The target is a bacterial type II toxin-antitoxin system toxin of the RelE/ParE family.

Target sequence: MSYRAEYTPLFGSNLIRYAGLRGRIFRRVKRVLENPYHNTERLGHEPGQANLRGCRSARIDRNFRLVFVICEECRAVPECEYCFCEGLPDQTVVFLTVGTHERAYALRESEAEYDQ

Starting antibody Fv, with VH and VL each numbered sequentially: VH: EVQLQESGPSLVKPSQTLSLTCSVTGDSITSNGFSWIRKFPGNKLEYMGYIFDDGETEYHPSLKSRISITRDTSKNQHYLQLSSVTTEDTATYYCANLLLQYWGEGTLVTVSA VL: DIVLTQSPATLSVTPGDSVSLSCRASQSVSIFHHWYQQKSHESPRLLIKYVSQRFSGIPSRFSGSGSGTDFTLSINSVETEDFGMYFCQQISEDPLTFGGGTKLEIK

Folding the sequences together gives this model.
Amino acid sequence: MSYRAEYTPLFGSNLIRYAGLRGRIFRRVKRVLENPYHNTERLGHEPGQANLRGCRSARIDRNFRLVFVICEECRAVPECEYCFCEGLPDQTVVFLTVGTHERAYALRESEAEYDQ
Amino acid sequence: EVQLQESGPSLVKPSQTLSLTCSVTGDSITSNGFSWIRKFPGNKLEYMGYIFDDGETEYHPSLKSRISITRDTSKNQHYLQLSSVTTEDTATYYCANLLLQYWGEGTLVTVSA
Amino acid sequence: DIVLTQSPATLSVTPGDSVSLSCRASQSVSIFHHWYQQKSHESPRLLIKYVSQRFSGIPSRFSGSGSGTDFTLSINSVETEDFGMYFCQQISEDPLTFGGGTKLEIK
Repeated sequence: MSYRAEYTPLFGSNLIRYAGLRGRIFRRVKRVLENPYHNTERLGHEPGQANLRGCRSARIDRNFRLVFVICEECRAVPECEYCFCEGLPDQTVVFLTVGTHERAYALRESEAEYDQ
Repeated sequence: EVQLQESGPSLVKPSQTLSLTCSVTGDSITSNGFSWIRKFPGNKLEYMGYIFDDGETEYHPSLKSRISITRDTSKNQHYLQLSSVTTEDTATYYCANLLLQYWGEGTLVTVSA
Repeated sequence: DIVLTQSPATLSVTPGDSVSLSCRASQSVSIFHHWYQQKSHESPRLLIKYVSQRFSGIPSRFSGSGSGTDFTLSINSVETEDFGMYFCQQISEDPLTFGGGTKLEIK
């Protein structure tokens, strides 16, 4: 059973920005939805950087990352600042952003806001 | 609330440059990207180009030789310039956010001798 | 460029009818497909993003389906405020393109 997907405005904006990667981004999104726990990395809170506890990343290629939350997982992490899963069922992935390794992990709260 | 407002002349002569302003309130043009779209007579929509939060631009290939999108961050405005216009550029011009979720009211520009 | 062909060009219906609007892409756009509405004397507004996800504030009578090259916007029990133009859009490849539109009008 594939997970349901939700996409933040920031993810959408970066999808537009990275035109040459859209095919690869979609293929990785599909694999994440098939099993978001497989070949994905839990993120944390590095000093001086955004608090990404409760989020995960998936590699698109060497330099690009897909950042997301799994709603049943992020609801269990009280420190997660990006668990935009209110009203969403379990087995839902919310894609927060996509970008270079540096940009993807510099996530800001207002940029990742989910709009239903 | 984000609001976008187009302004500029409603009549432009052929071969001149069409210049429009998009004034943005309720959001910062350095935090979000924005787009220009036009609607021709007969209801055909054409995506013209966009400007990202860092000022980088991308343009529709058919317009690339004639279009320029720029901004003034101190005024929170971005600008469309389309050079060498013909009557085929007559359209309603809209600015919108990058994801086309919020649109300006649009401004009709007629290109006529 | 990816061409989006919308059909029918015009759909005449009575309020309360349910309708489906078609959008066909010249090549696969996967899920990178959106729907917009434009009523008379108004700016376009986003209805459906990513094939099937209603934008904020859009009534549940609007729904989207499809994938790849064939997409459908459905309106269950059309209301009087729904008459106007409907456009599909692809964001799979640049240039981003729109369909030619379907006019939904009162019978």

Every structure here, and every gain, loss or tie, is a computed estimate rather than a measurement.

## Variant 1

We begin with VH F52K/D53N, and the modelled interaction gets much weaker. In the baseline, our starting design, CDR-H2 residue Phe52 rests against target Ile16 and Arg17, while Asp53 forms a salt bridge with that arginine. The variant has no reliable bound structure. Removing a negative charge and adding a positive one beside an arginine is a plausible cause.

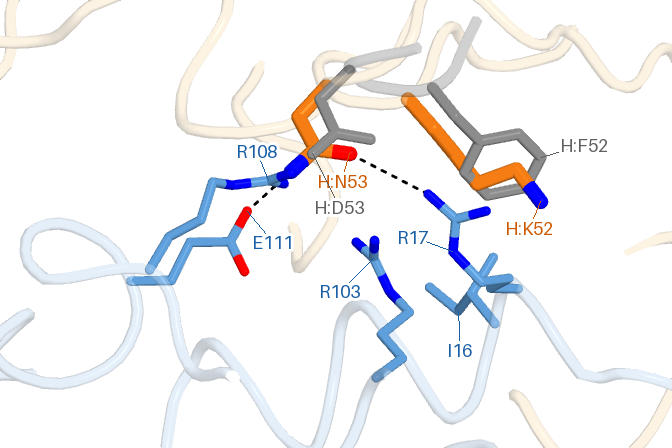
VH F52K/D53N near target Ile16 and Arg17, with old side chains gray, new ones orange and target residues blue. Throughout, dashed lines are the polar contacts of just the one model drawn; some don't hold up in repeat predictions, and the text doesn't count them.

## Variant 2

VH F52Y/L98S with VL I31L greatly weakens the modelled interaction. Baseline VH Leu98, in CDR-H3, lies against Ser13 and Ile16 on a target helix, and VL Ile31, in CDR-L1, meets target Tyr7 and Phe26. Serine gives up much of leucine's nonpolar surface, but with three replacements and no dependable pose, we cannot assign blame.

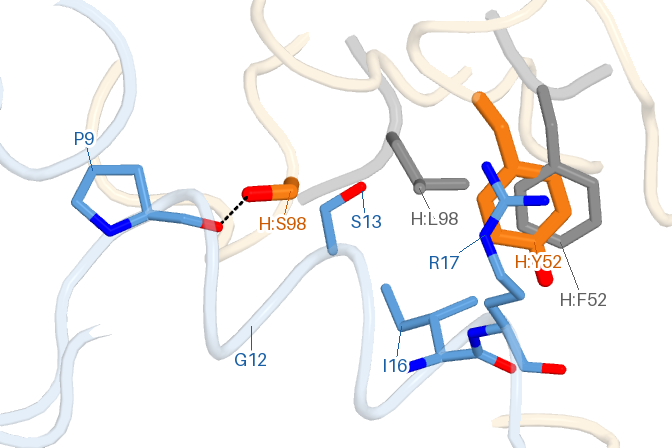
VH F52Y/L98S beside target Ser13, Ile16 and Arg17.

## Variant 3

With VL S30I/Y50H, the modelled interaction gets weaker. Position 30 still touches target Phe26, and position 50, in CDR-L2, still touches target Tyr7. Histidine's smaller, more polar ring may cover that tyrosine less well, though the unchanged partners leave the loss unexplained.

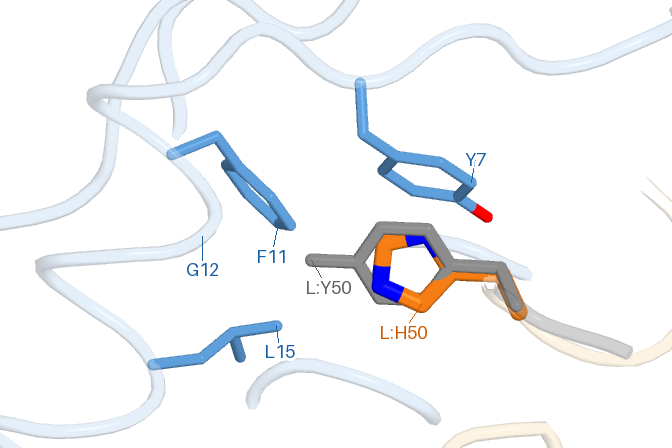
VL Y50H with target Tyr7, Phe11, Gly12 and Leu15.

## Variant 4

Next comes VH D54Q/Y102I with VL D94E, and the modelled interaction is far weaker. In the baseline, VH Asp54 pairs with target Arg17 and Arg103, VH Tyr102 grazes target Asp115, and VL Asp94, in CDR-L3, pairs with target Arg22. Glutamine removes a charge, while glutamate holds one farther out. Either could disturb a salt bridge, but the variant's placement is too uncertain to tell.

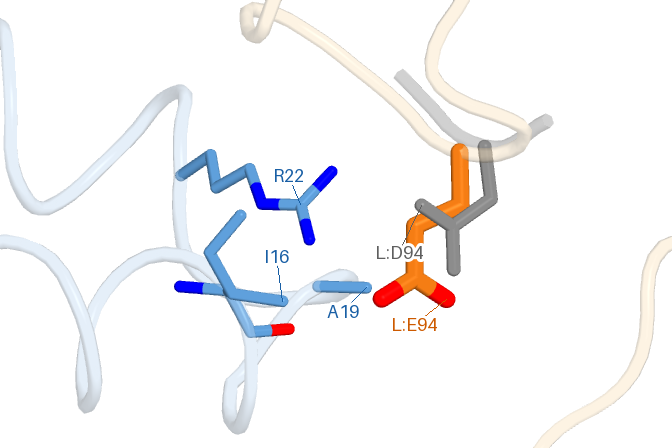
VL D94E, overlaid on the baseline pose, near target Ile16, Ala19 and Arg22.

## Variant 5

VH D53H/L98T makes the modelled interaction much weaker. Histidine cannot supply aspartate's negative charge to target Arg17, and threonine is shorter and more polar than the leucine against target Ser13 and Ile16. Both could matter, and no trustworthy complex emerges to show the new contacts.

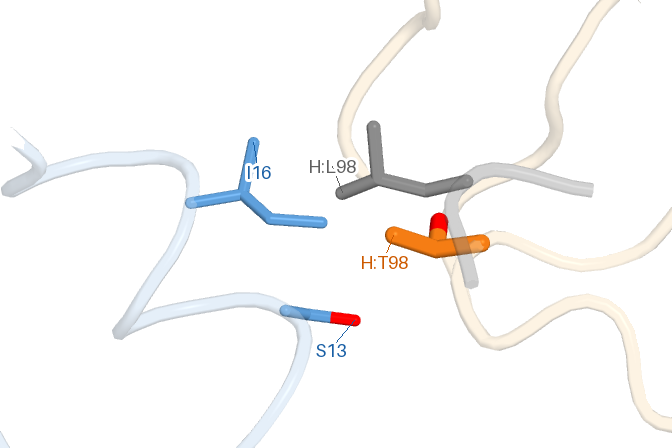
VH L98T next to target Ser13 and Ile16.

## Variant 6

For VH L98F with VL F55Y/S56F, the modelled interaction weakens sharply. The original VL residues only brush target Asp115, whereas VH Leu98 sits directly on the helix. A rigid ring might crowd that spot, although without a settled pose this remains a guess.

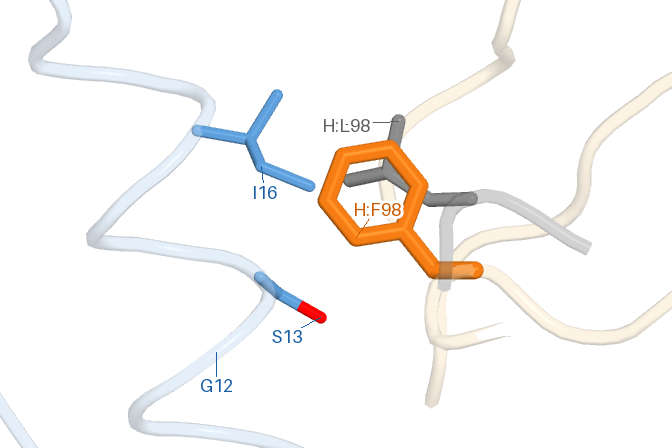
VH L98F with target Gly12, Ser13 and Ile16.

## Variant 7

VH F52W with VL Y50F leaves the modelled interaction much weaker. Both positions stay aromatic, but tryptophan adds bulk where the baseline meets target Ile16 and Arg17, and phenylalanine drops a hydroxyl near target Tyr7. No convincing pose results. Staying within a chemical class evidently does not guarantee a fit.

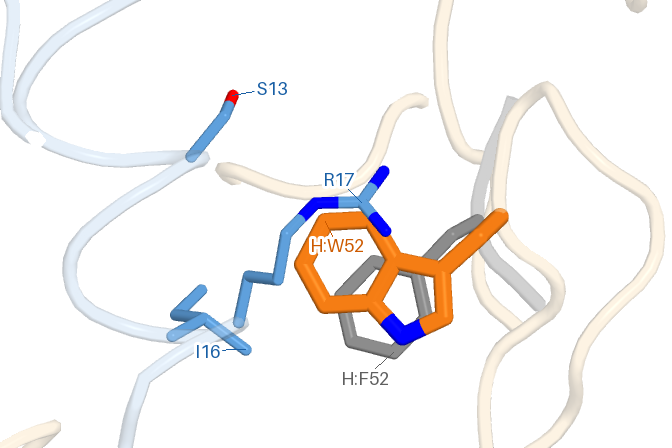
VH F52W beside target Ser13, Ile16 and Arg17.

## Variant 8

Now take VH L98I with VL D94Q: the modelled interaction becomes far weaker. Isoleucine branches closer to the backbone than leucine, which could spoil the fit against target Ser13 and Ile16. Glutamine lacks the charge that pairs with target Arg22. The bound arrangement is again uncertain, so both explanations stay open.

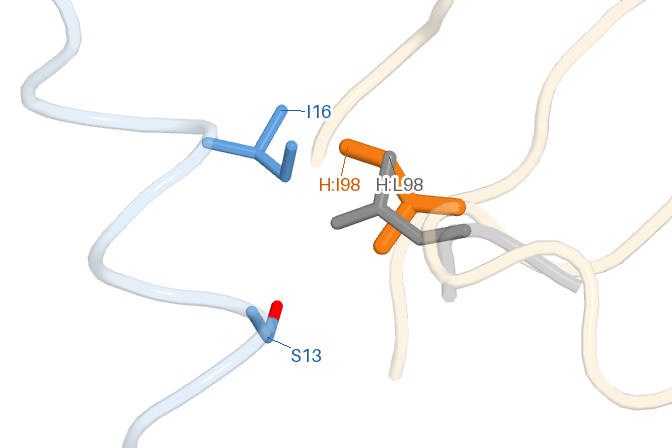
VH L98I alongside target Ser13 and Ile16.

## Variant 9

With VH N32Y and VL F32V, the modelled interaction gets stronger. VH Asn32, in CDR-H1, has no consistent partner, whereas tyrosine reaches target Tyr114. VL Val32 keeps phenylalanine's contacts with target Leu15 and Phe26 but lets go of Arg22. The gain may come from added aromatic surface, more room around the arginine, or both. This pair enters the baseline.

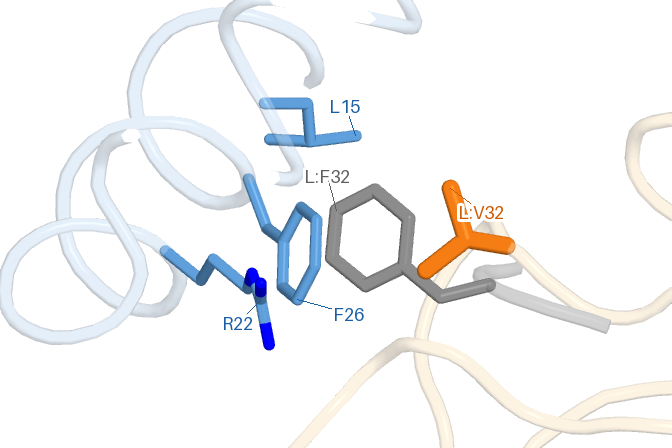
VL F32V among target Leu15, Arg22 and Phe26.

## Variant 10

VL S30E/I91L/L96F strengthens the modelled interaction. Glu30 stays against target Phe26. In CDR-L3, position 91 gives up target Ile16 and only skims Arg22, while position 96 goes from skimming Arg22 to pressing on both.

Nearby, VL Ile31 gains target Val29 and VL Ser92 gains Phe26, although VL Val32 loses Leu15. The new ring plausibly fills space between the target's isoleucine and arginine, but the credit belongs to the set. We carry all three forward.

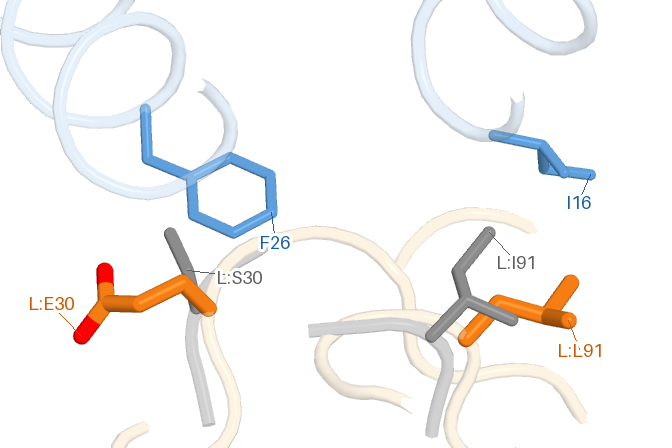
VL S30E/I91L with target Ile16 and Phe26.

## Variant 11

After VH D53W with VL E30A, the modelled interaction is weaker. Tryptophan trades the salt bridge to target Arg17 for glancing contacts with Ser13, Asn14 and Arg17. VL Ala30 still meets target Phe26, but its neighbour Ile31 loses Val29. Every replacement of VH Asp53 so far removes the charge and accompanies a loss, suggesting that the charge matters. The baseline stands.

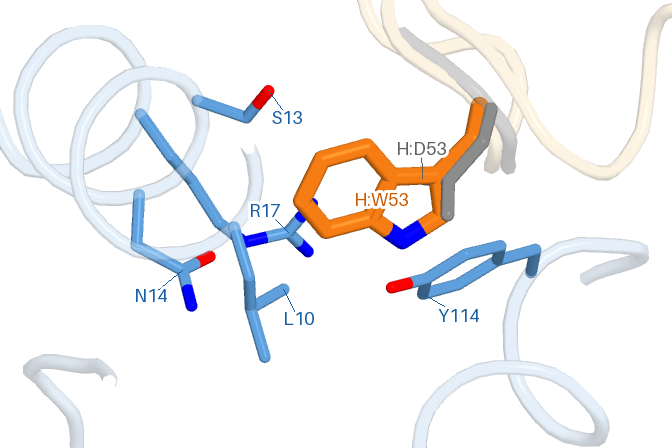
VH D53W near target Ser13, Asn14 and Arg17.

## Variant 12

VH I29V with VL Q53T makes the modelled interaction stronger. Neither residue at VH position 29 holds a steady contact. VL Gln53 hydrogen-bonds to the backbone of target Ala5, while the shorter threonine merely brushes Glu6, and VL Phe55 loses target Asp115.

So where might the gain come from? VH Tyr32 now lies against target Pro9, Leu10 and Ser13. An indirect adjustment may seat its ring on the helix, though we cannot say which replacement is responsible. Both join the baseline.

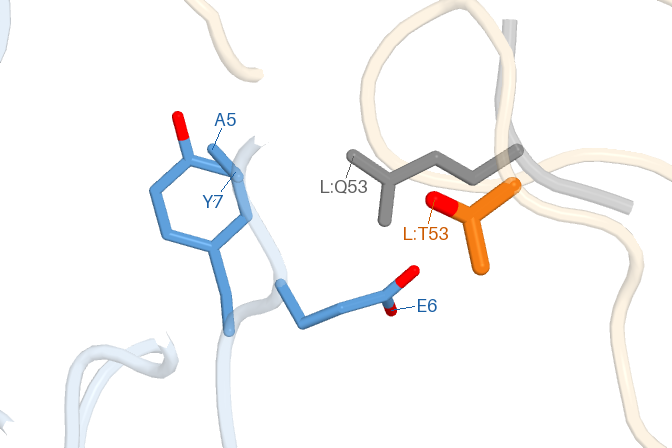
VL Q53T beside target Ala5, Glu6 and Tyr7.

## Variant 13

The modelled interaction gets weaker with VH E56D and VL S92L. VH position 56 only grazes target Arg17, before and after. VL position 92 leaves target Phe26 to lie against Arg22, adding a backbone hydrogen bond to it.

The surrounding contacts shift too. VL Glu30 exchanges target Phe26 for a salt bridge to Arg27, VL Lys49 hydrogen-bonds to the backbone of target Tyr7, and VL Tyr50 reaches target Leu15. But VL Ile31 loses target Tyr7 and Val29, and the new contacts apparently fail to compensate.

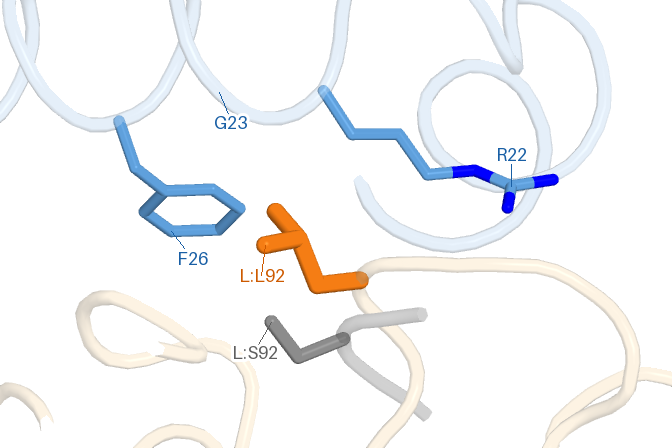
VL S92L with target Arg22, Gly23 and Phe26.

## Variant 14

Combine VH L98F with VL S92G, and the modelled interaction gets much weaker. VH Phe98 keeps leucine's partners, target Ser13 and Ile16. VL Gly92 has only faint contact with target Arg22 and Phe26, while VL Glu30 gains a salt bridge to target Lys30. The contacts hardly explain so large a drop. Both variants carrying Phe98 fare poorly, which points to its shape, though glycine's flexibility could also contribute.

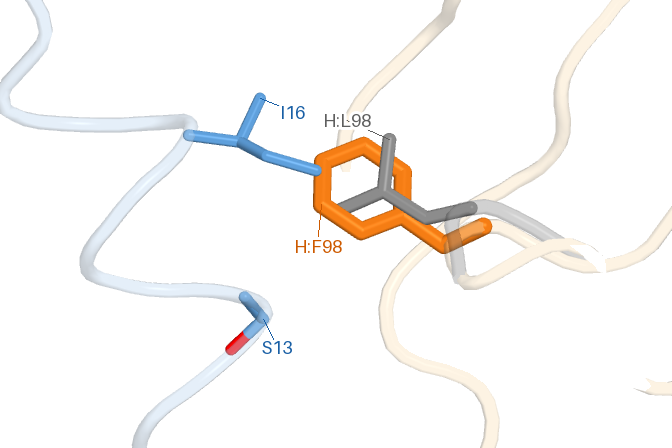
VH L98F against target Ser13 and Ile16.

## Variant 15

With VL V51A/S92L/E93Q, the modelled interaction is essentially unchanged. Position 51 has no stable partner either way, and position 93 stays at the fringe of target Arg22. Leu92 again moves from target Phe26 to Arg22, with the same surrounding gains and losses as in variant 13. That rearrangement can therefore come without a net cost, perhaps because the other replacements offset it. We keep the baseline.

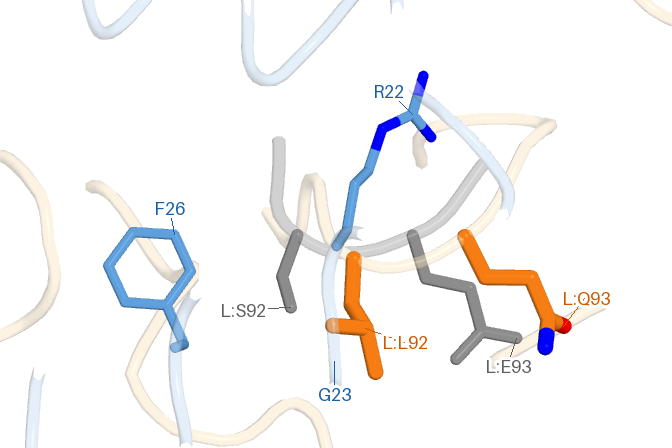
VL S92L/E93Q near target Arg22, Gly23 and Phe26.

## Variant 16

VL S56P/S92L weakens the modelled interaction. Proline loses serine's light touch on target Gln116. Leu92 rests on target Arg22 with the backbone hydrogen bond, and the familiar shift returns, pulling VL Glu30 and Ile31 from their hydrophobic partners. Leucine is the common factor and probably drives this shift, which accompanies either a loss or a tie.

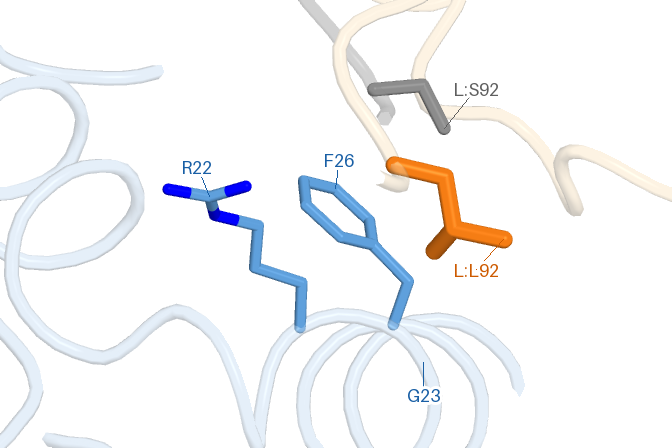
VL S92L beside target Arg22, Gly23 and Phe26.

## What this target wants

The best design is variant 12, carrying VH I29V/N32Y and VL S30E/F32V/Q53T/I91L/L96F. Its modelled interaction is much stronger than that of the starting design, and its interface is predicted with confidence.

Final sequence: VH: EVQLQESGPSLVKPSQTLSLTCSVTGDSVTSYGFSWIRKFPGNKLEYMGYIFDDGETEYHPSLKSRISITRDTSKNQHYLQLSSVTTEDTATYYCANLLLQYWGEGTLVTVSA VL: DIVLTQSPATLSVTPGDSVSLSCRASQSVEIVHHWYQQKSHESPRLLIKYVSTRFSGIPSRFSGSGSGTDFTLSINSVETEDFGMYFCQQLSEDPFTFGGGTKLEIK

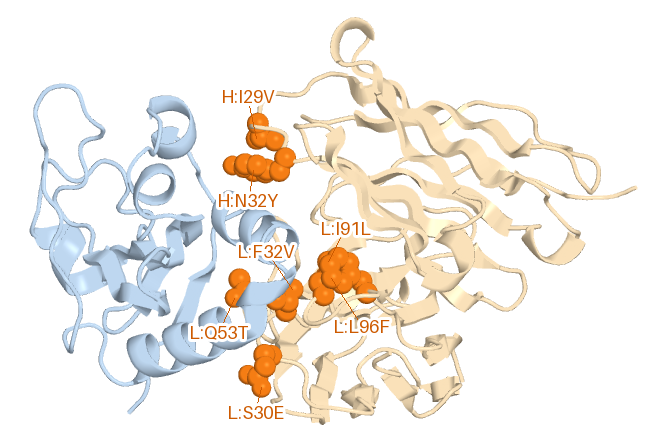
The final complex, with the target pale blue, the binder pale orange and side chains that differ from the start as orange spheres.

The predictions favor close nonpolar coverage of the target's helical face from Pro9 to Ile16. VH supplies aromatic rings at Tyr32, Tyr50 and Phe52, and leucines at 98 and 99. VL Leu91 and Phe96 also close in on target Ile16 in this final structure.

They favor aspartates opposite the target's arginines: VH Asp53 and Asp54 for Arg17, and VL Asp94 for Arg22. Around target Tyr7, Phe26 and Val29, they favor compact hydrophobic side chains at VL Ile31 and Val32, an aromatic Tyr50, and a small Ser92, with Glu30 lying alongside Phe26.

Because replacements always come in groups, these preferences are inferences. Still, the predictions argue against removing those negative charges, reshaping VH Phe52 or Leu98 even conservatively, and trading hydrophobic packing around target Phe26 for extra salt bridges or hydrogen bonds.